Refining a minibinder against the bacterial UPF0102 protein MnTg02_00468

The surface that this binder covered on MnTg02_00468, a bacterial UPF0102 protein, had two parts. One was a helical stretch that ran from a cluster of arginines, past a tryptophan, to a mostly hydrophobic patch. The other was a neighbouring loop rich in proline and tryptophan.

Target sequence: MTDRIKARKARRQRSYRKGRWAEQIAAAFLMAKGYRILNRRFRCPVGEVDLIAVRGRRLAFVEVKVRPTLDAALWAVTPRQQDRISRAAAYWLQSRPLEGDQDIGLDVIALAPWRWPRHVTNAFLA

Starting binder, 75 residues: MDEEIKKIVKLFDKFLEEVIKEAKEDKEYAKEPINMMIWFYKGGIKNVPGLSEENKKLIEEKIEILKEKLKKLEE

Backbone model:
């Protein structure tokens, strides 16, 4: 019993920590591409999004997916997750209305261990 | 690009502090994020065209610090 409890706790901690390093890498990757990070782990009553970032006129709402391979990460975004991101984006925009010339992107950053991150712009249809 | 590099370095320095704290509980888990930061510096930022010599030196310094921390965890 004690060994099973320790194993479960260790797995939960590793999963939590893995999510944290993935977010840090994705944020750094966006910064290297010239984005400014506006928010991390934005949560609202109707959804959440991992990163919100802007570069020039482009405002990106970014989901970070971590899988054993980049292909698996790219195709891991479900319709439910797309809906949560879209709702979070709408909620964010209510408090920060667009200027007339901003482009909105719903993006994915795919991460796999020891692979260079892949940023798919406009991964979801607006 | 020089401002973006400063922000990334600040981000990774803060994250490394957290990773080292957690390493006291789990050394193997701490190795992964340190390796990823080294990989990011070497593969992504160090080779960016137009990077100032000052920032190149800073990045190399950070890589060596990360390698040193990683080596300690493997002992």
């Amino acid at each position: 019993m004690t060994d099973r409890i320790k194993a479960r706790k260790a797995r939960r901690q590793r999963s939590y920590r893995k999510g944290r390093w993935a977010e840090q890498i994705a944020a750094a990757f966006l910064m290297a591409k010239g984005y400014r990070i506006l928010n991390r782990r934005f949560r609202c009553p109707v959804g959440e999004v991992d990163l919100i970032a802007v570069r020039g006129r482009r405002l990106a709402f970014v989901e970070v997916k971590v899988r054993p391979t980049l292909d698996a990460a790219l195709w891991a975004v479900t319709p439910r997750q797309q809906d949560r991101i879209s709702r979070a984006a709408a909620y964010w925009l209510q408090s920060r209305p667009l200027e007339g010339d901003q482009d909105i992107g719903l993006d994915v950053i795919a991460l796999a261990p020891w692979r260079w991150p892949r940023h798919v712009t406009n991964a979801f249809l607006a | 690009m020089d401002e973006e590099i400063k922000k990334i370095v600040k981000l990774f320095d803060k994250f490394l502090e957290e990773v080292i704290k957690e390493a006291k509980e789990d050394k193997e888990y701490a190795k992964e994020p340190i390796n990823m930061m080294i990989w990011f510096y070497k593969g992504g930022i160090k080779n960016v065209p137009g990077l100032s010599e000052e920032n190149k030196k800073l990045i190399e310094e950070k890589i060596e610090i990360l390698k040193e921390k990683l080596k300690k965890l493997e002992e």

Every structure and outcome described here was computed, and none was measured.

In the starting model, the binder's first helix lay along the target helix, while its second helix touched both that helix and the target loop. A script chose the replacements, and each variant was built on the running best and compared with it.

The first variant combined L to Y at position 11 with W to M at position 39. Binder L11, in the first helix, had rested on target A28 and M31, and W39, in the second, on target W114, R115 and W116. The pair ranked higher and became the running best. The binder shifted, with Y11 also reaching target A32 and M39 settling against target P113 and W114. Tyrosine may have covered the helical patch more fully, but neither replacement could be credited alone.

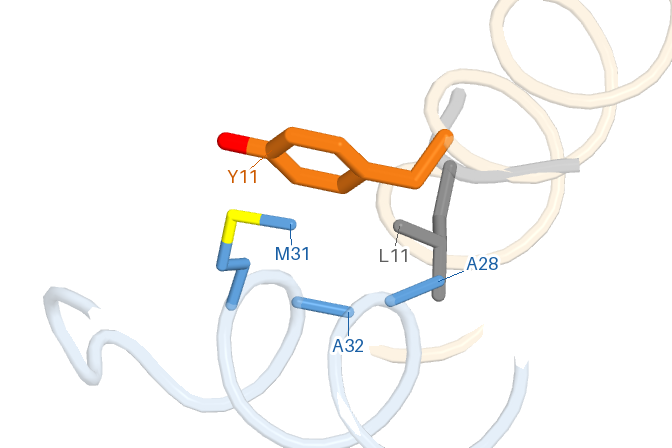
L to Y at position 11 beside target A28, M31 and A32, with the old binder laid onto the new pose, the old side chain gray, the new one orange and target residues blue. Throughout, dashed lines are the polar contacts of just the one model drawn; the text goes by what most predictions agree on, which may be fewer bonds.

Next came Y to W at position 11 with F to G at position 40. Binder Y11 had covered target A28, M31 and A32, while F40 had touched target I25, L111 and P117. The result was a large predicted loss, and the binder could not be placed reliably. Glycine removed a ring that bridged the target's helix and loop, and tryptophan may have been too bulky, but the two effects could not be separated.

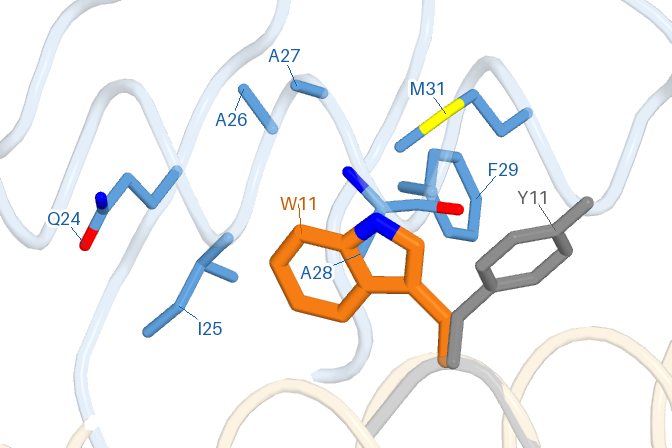
Y to W at position 11, laid onto the earlier design's pose, near target Q24, I25, A28 and M31.

G to N at position 43 added a side chain where the binder had only grazed target W114, R115 and W116. This variant ranked lower. N43 leaned on target W116, and the binder moved, losing the contacts of its E4 and K7 with target K33 and A32. There was probably too little room beside the loop for asparagine.

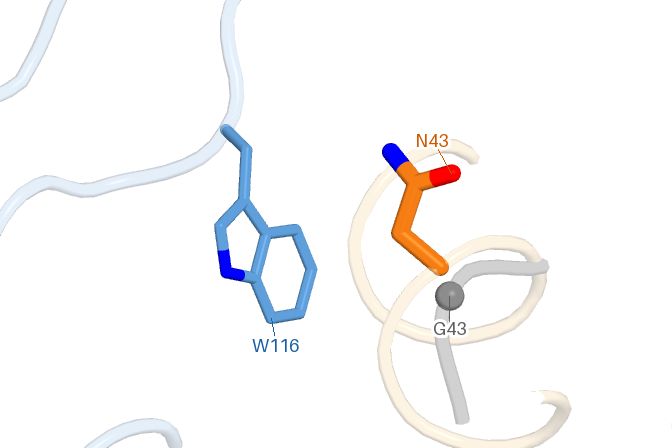
G to N at position 43 beside target W116, with the old binder laid onto the new pose.

F to Y at position 15 altered a first-helix ring that lay against target W21, Q24 and I25. The replacement was predicted to be beneficial and was carried forward. Y15 kept the same neighbours, and binder E22 lost its salt bridge to target R20, so the contacts did not explain the gain.

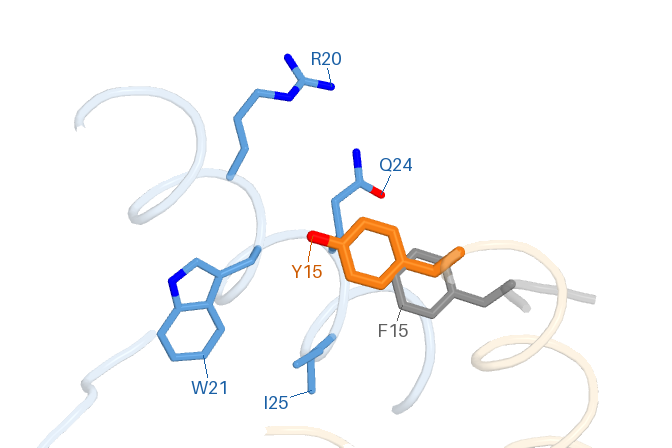
F to Y at position 15 among target R20, W21, Q24 and I25.

Another variant paired I to F at position 5 with Y to V at position 11. Binder I5 had scarcely reached target W116, whereas Y11 sat on target A28, M31 and A32. Together they were predicted to destabilize the complex severely. F5 did engage W116, but V11 retained only A28. Reduced coverage of the target helix was a plausible cause, although neither replacement was tried alone.

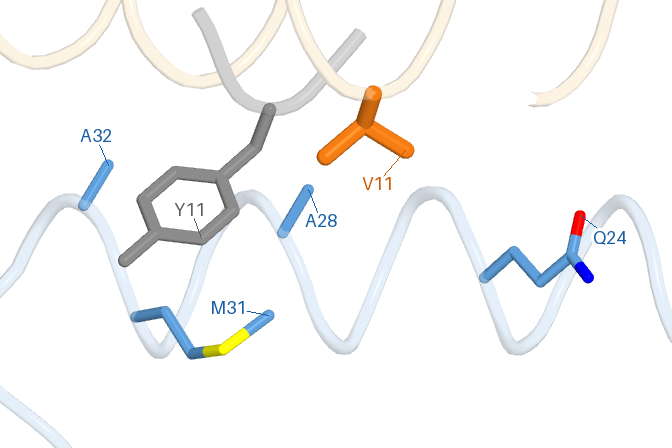
Y to V at position 11 with target Q24, A28, M31 and A32.

P to A at position 33 changed a second-helix residue that only brushed target W21. It brought a predicted gain and joined the running best. A33 likewise made little contact, but binder E22 regained its salt bridge to target R20, and binder D26 formed one with target R17. Proline disrupts helical hydrogen bonding, so a small, helix-friendly alanine may have positioned the surrounding residues better.

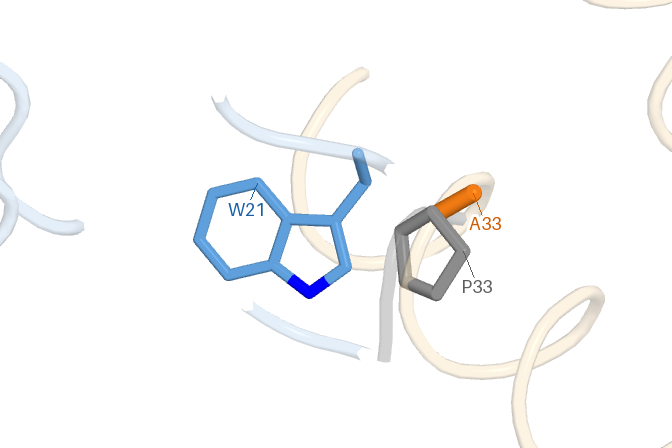
P to A at position 33 near target W21.

G to E at position 43 replaced the glycine that skimmed target W114, R115 and W116. The variant ranked far lower and yielded no dependable bound arrangement. Despite the positive charge of R115 nearby, glutamate probably crowded the loop, as asparagine may have done.

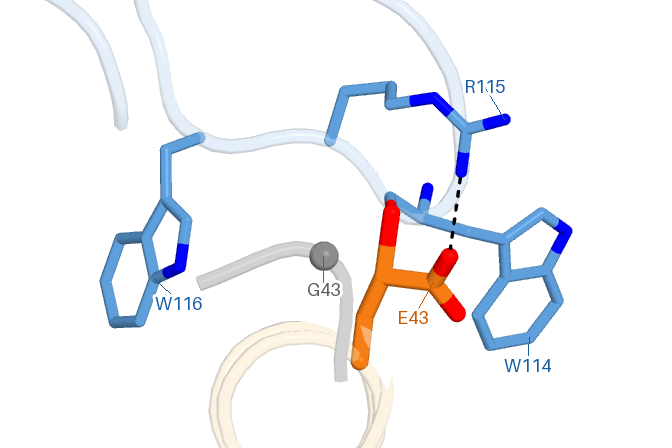
G to E at position 43 near target W114, R115 and W116.

A to W at position 33 put a large ring where alanine had hardly met target W21. This was predicted to be strongly deleterious. W33 pressed against W21 and hydrogen bonded to target Q24, but binder Y29 lost its contact with W21, and binder F12 parted from target F29. The added bulk seemed to disturb more useful interactions than it supplied.

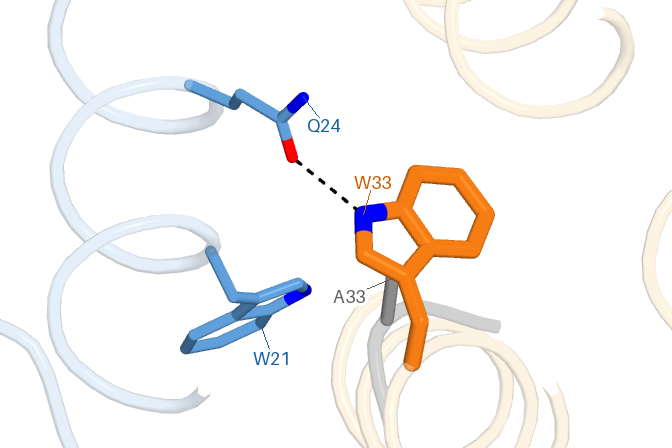
A to W at position 33 with target W21 and Q24.

I to V at position 8 shortened a first-helix side chain nestled among target F29, A32 and W116. The replacement was predicted to be neutral and was not kept. V8 reached the same residues, although binder F12 lost touch with target F29. A slightly smaller branched side chain apparently served about as well.

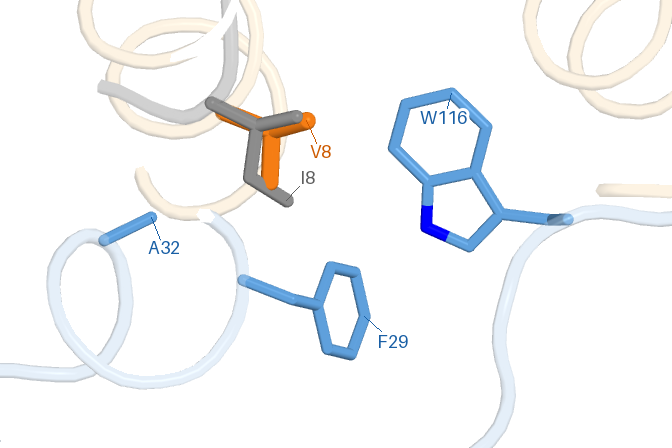
I to V at position 8 among target F29, A32 and W116.

E to Q at position 28 removed the charge from a second-helix residue lying against target R17. The ranking was essentially unchanged, and the running best retained glutamate. Q28 still touched R17, suggesting that this contact depended little on charge.

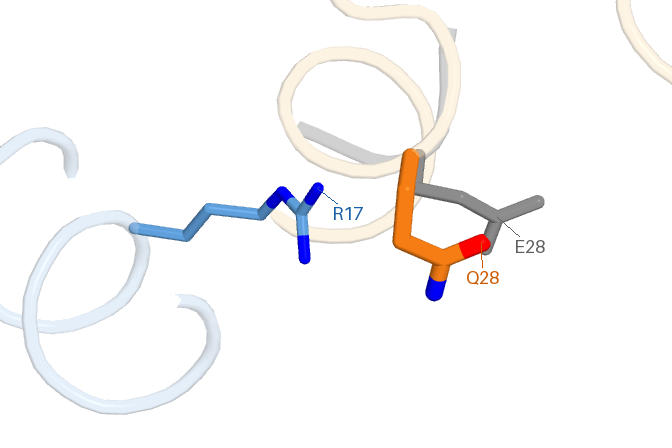
E to Q at position 28 beside target R17.

Y to R at position 15 exchanged a ring that, in the running best, now rested on target Q24. A large predicted loss followed, with no trustworthy placement of the binder. A flexible, positive side chain was probably a poor substitute for a flat ring, especially near target R20.

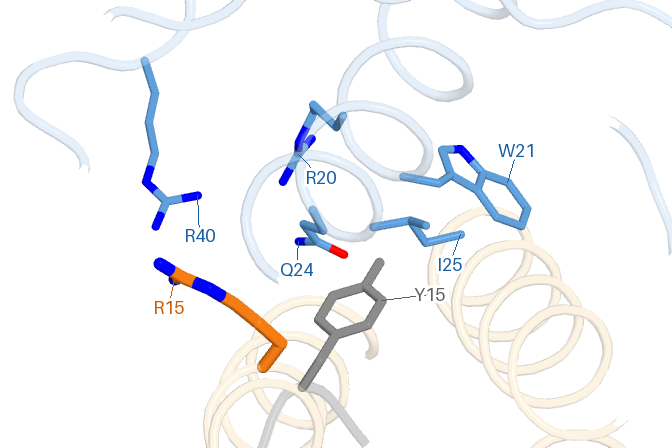
Y to R at position 15 near target R20, W21, Q24, I25 and R40.

Y to L at position 15 swapped the same ring on target Q24 for a branched hydrophobic side chain. This variant also ranked far lower, and its binding mode was uncertain. Taken with the phenylalanine and arginine results, it suggested that the site needed an aromatic shape and that hydrophobicity alone was insufficient.

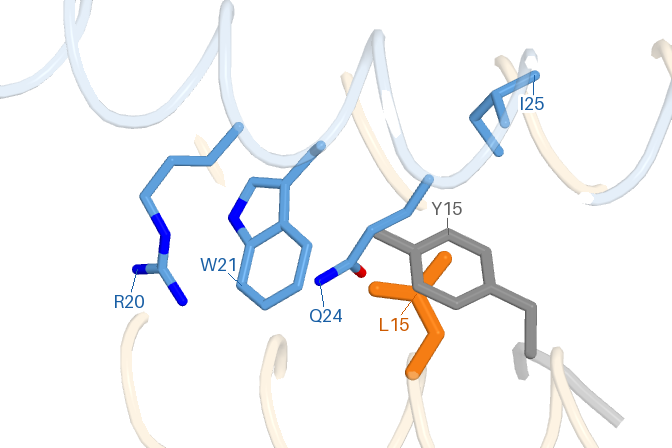
Y to L at position 15 near target R20, W21, Q24 and I25.

Y to A at position 29 trimmed a second-helix residue that lay across target R17, R20 and W21. It was predicted to be deleterious. A29 made no consistent target contact, and binder E28 and E32 both let go of R17. The tyrosine had likely helped to hold that arginine among its partners.

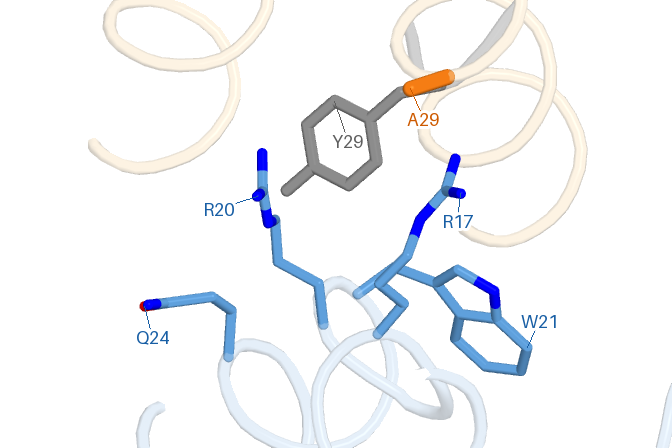
Y to A at position 29 with target R17, R20, W21 and Q24.

E to D at position 32 was then combined with F to E at position 40. Binder E32 had touched target R17 and hydrogen bonded to target W21, while F40 sat among target I25, L111 and P117. The pair ranked far lower, and no convincing complex emerged. Placing a charge in that hydrophobic site was probably costly, though the shorter aspartate could also have contributed.

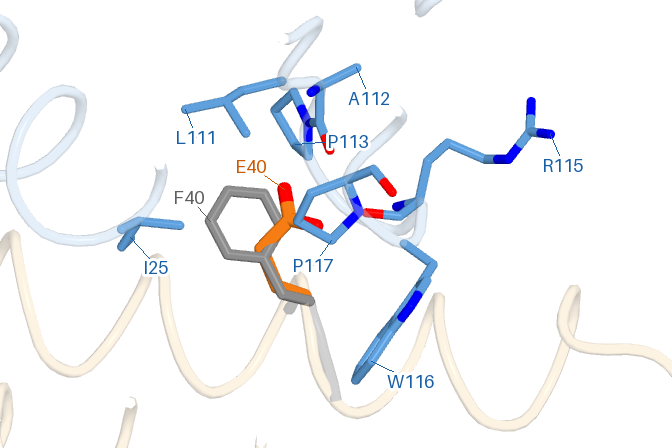
F to E at position 40, laid onto the earlier design's pose, near target I25, L111 and P117.

Y to R at position 29 introduced a positive charge where the ring had met target R17, R20 and W21. The predicted loss was large. R29 made only glancing contact with R17, and the salt bridge from binder E22 to target R20 disappeared. Repulsion from the target's arginines could explain why it fared worse than alanine.

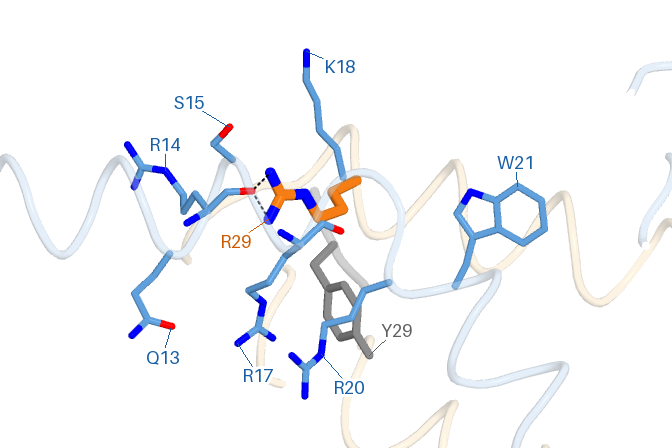
Y to R at position 29 near target R14, R17, K18, R20 and W21.

Y to F at position 29 removed the hydroxyl from the same ring against target R17, R20 and W21. This was predicted to destabilize the complex greatly. The phenylalanine kept those neighbours, but binder E32 lost its hydrogen bond to W21. The hydroxyl may have supported a local polar network, although the contacts left it unclear why phenylalanine did worse than alanine.

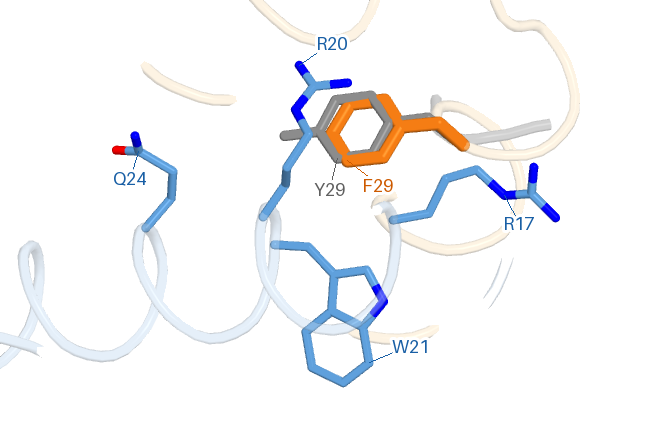
Y to F at position 29 with target R17, R20, W21 and Q24.

M to L at position 36 changed a second-helix side chain that leaned on target W21. The variant ranked far lower. L36 touched target I25 instead, and binder E28 and Y29 both lost contact with target R17. Methionine's flexible, unbranched chain may have fitted against W21 in a way that leucine could not.

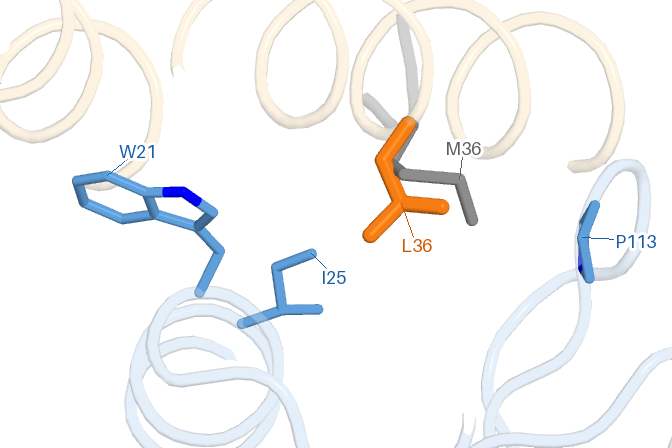
M to L at position 36 near target W21, I25 and P113.

The best design overall carried L to Y at position 11, F to Y at position 15, P to A at position 33 and W to M at position 39. It ranked far higher than the start, and its interface was predicted with confidence.

Final binder sequence: MDEEIKKIVKYFDKYLEEVIKEAKEDKEYAKEAINMMIMFYKGGIKNVPGLSEENKKLIEEKIEILKEKLKKLEE

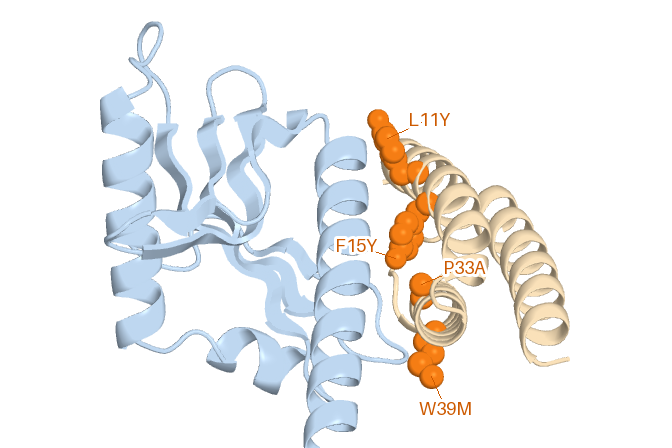
The whole final complex, with the target pale blue, the binder pale orange and the side chains that differ from the start shown as orange spheres.

Along the target helix, the predictions favored a row of binder aromatics. Tyrosine was preferred at position 15, by target Q24, and at position 29, against target R17, R20 and W21, where even phenylalanine fell well short. Tyrosine at position 11 covered target A28, M31 and A32, though it was only assessed in paired replacements. Around target W21, the preferred binder residues were methionine at position 36 and a small alanine at position 33. Binder E22 and D26 supplied salt bridges to the target's arginines, while position 28 tolerated glutamine and position 8 tolerated valine.

At the target loop, the predictions favored glycine at binder position 43 and, on the weaker evidence of paired replacements, methionine at position 39 and phenylalanine at position 40. They argued against stripping away the rings that faced the target helix, placing arginine near the target's own arginines, and adding bulk at positions 33 and 43, even when that bulk made new contacts.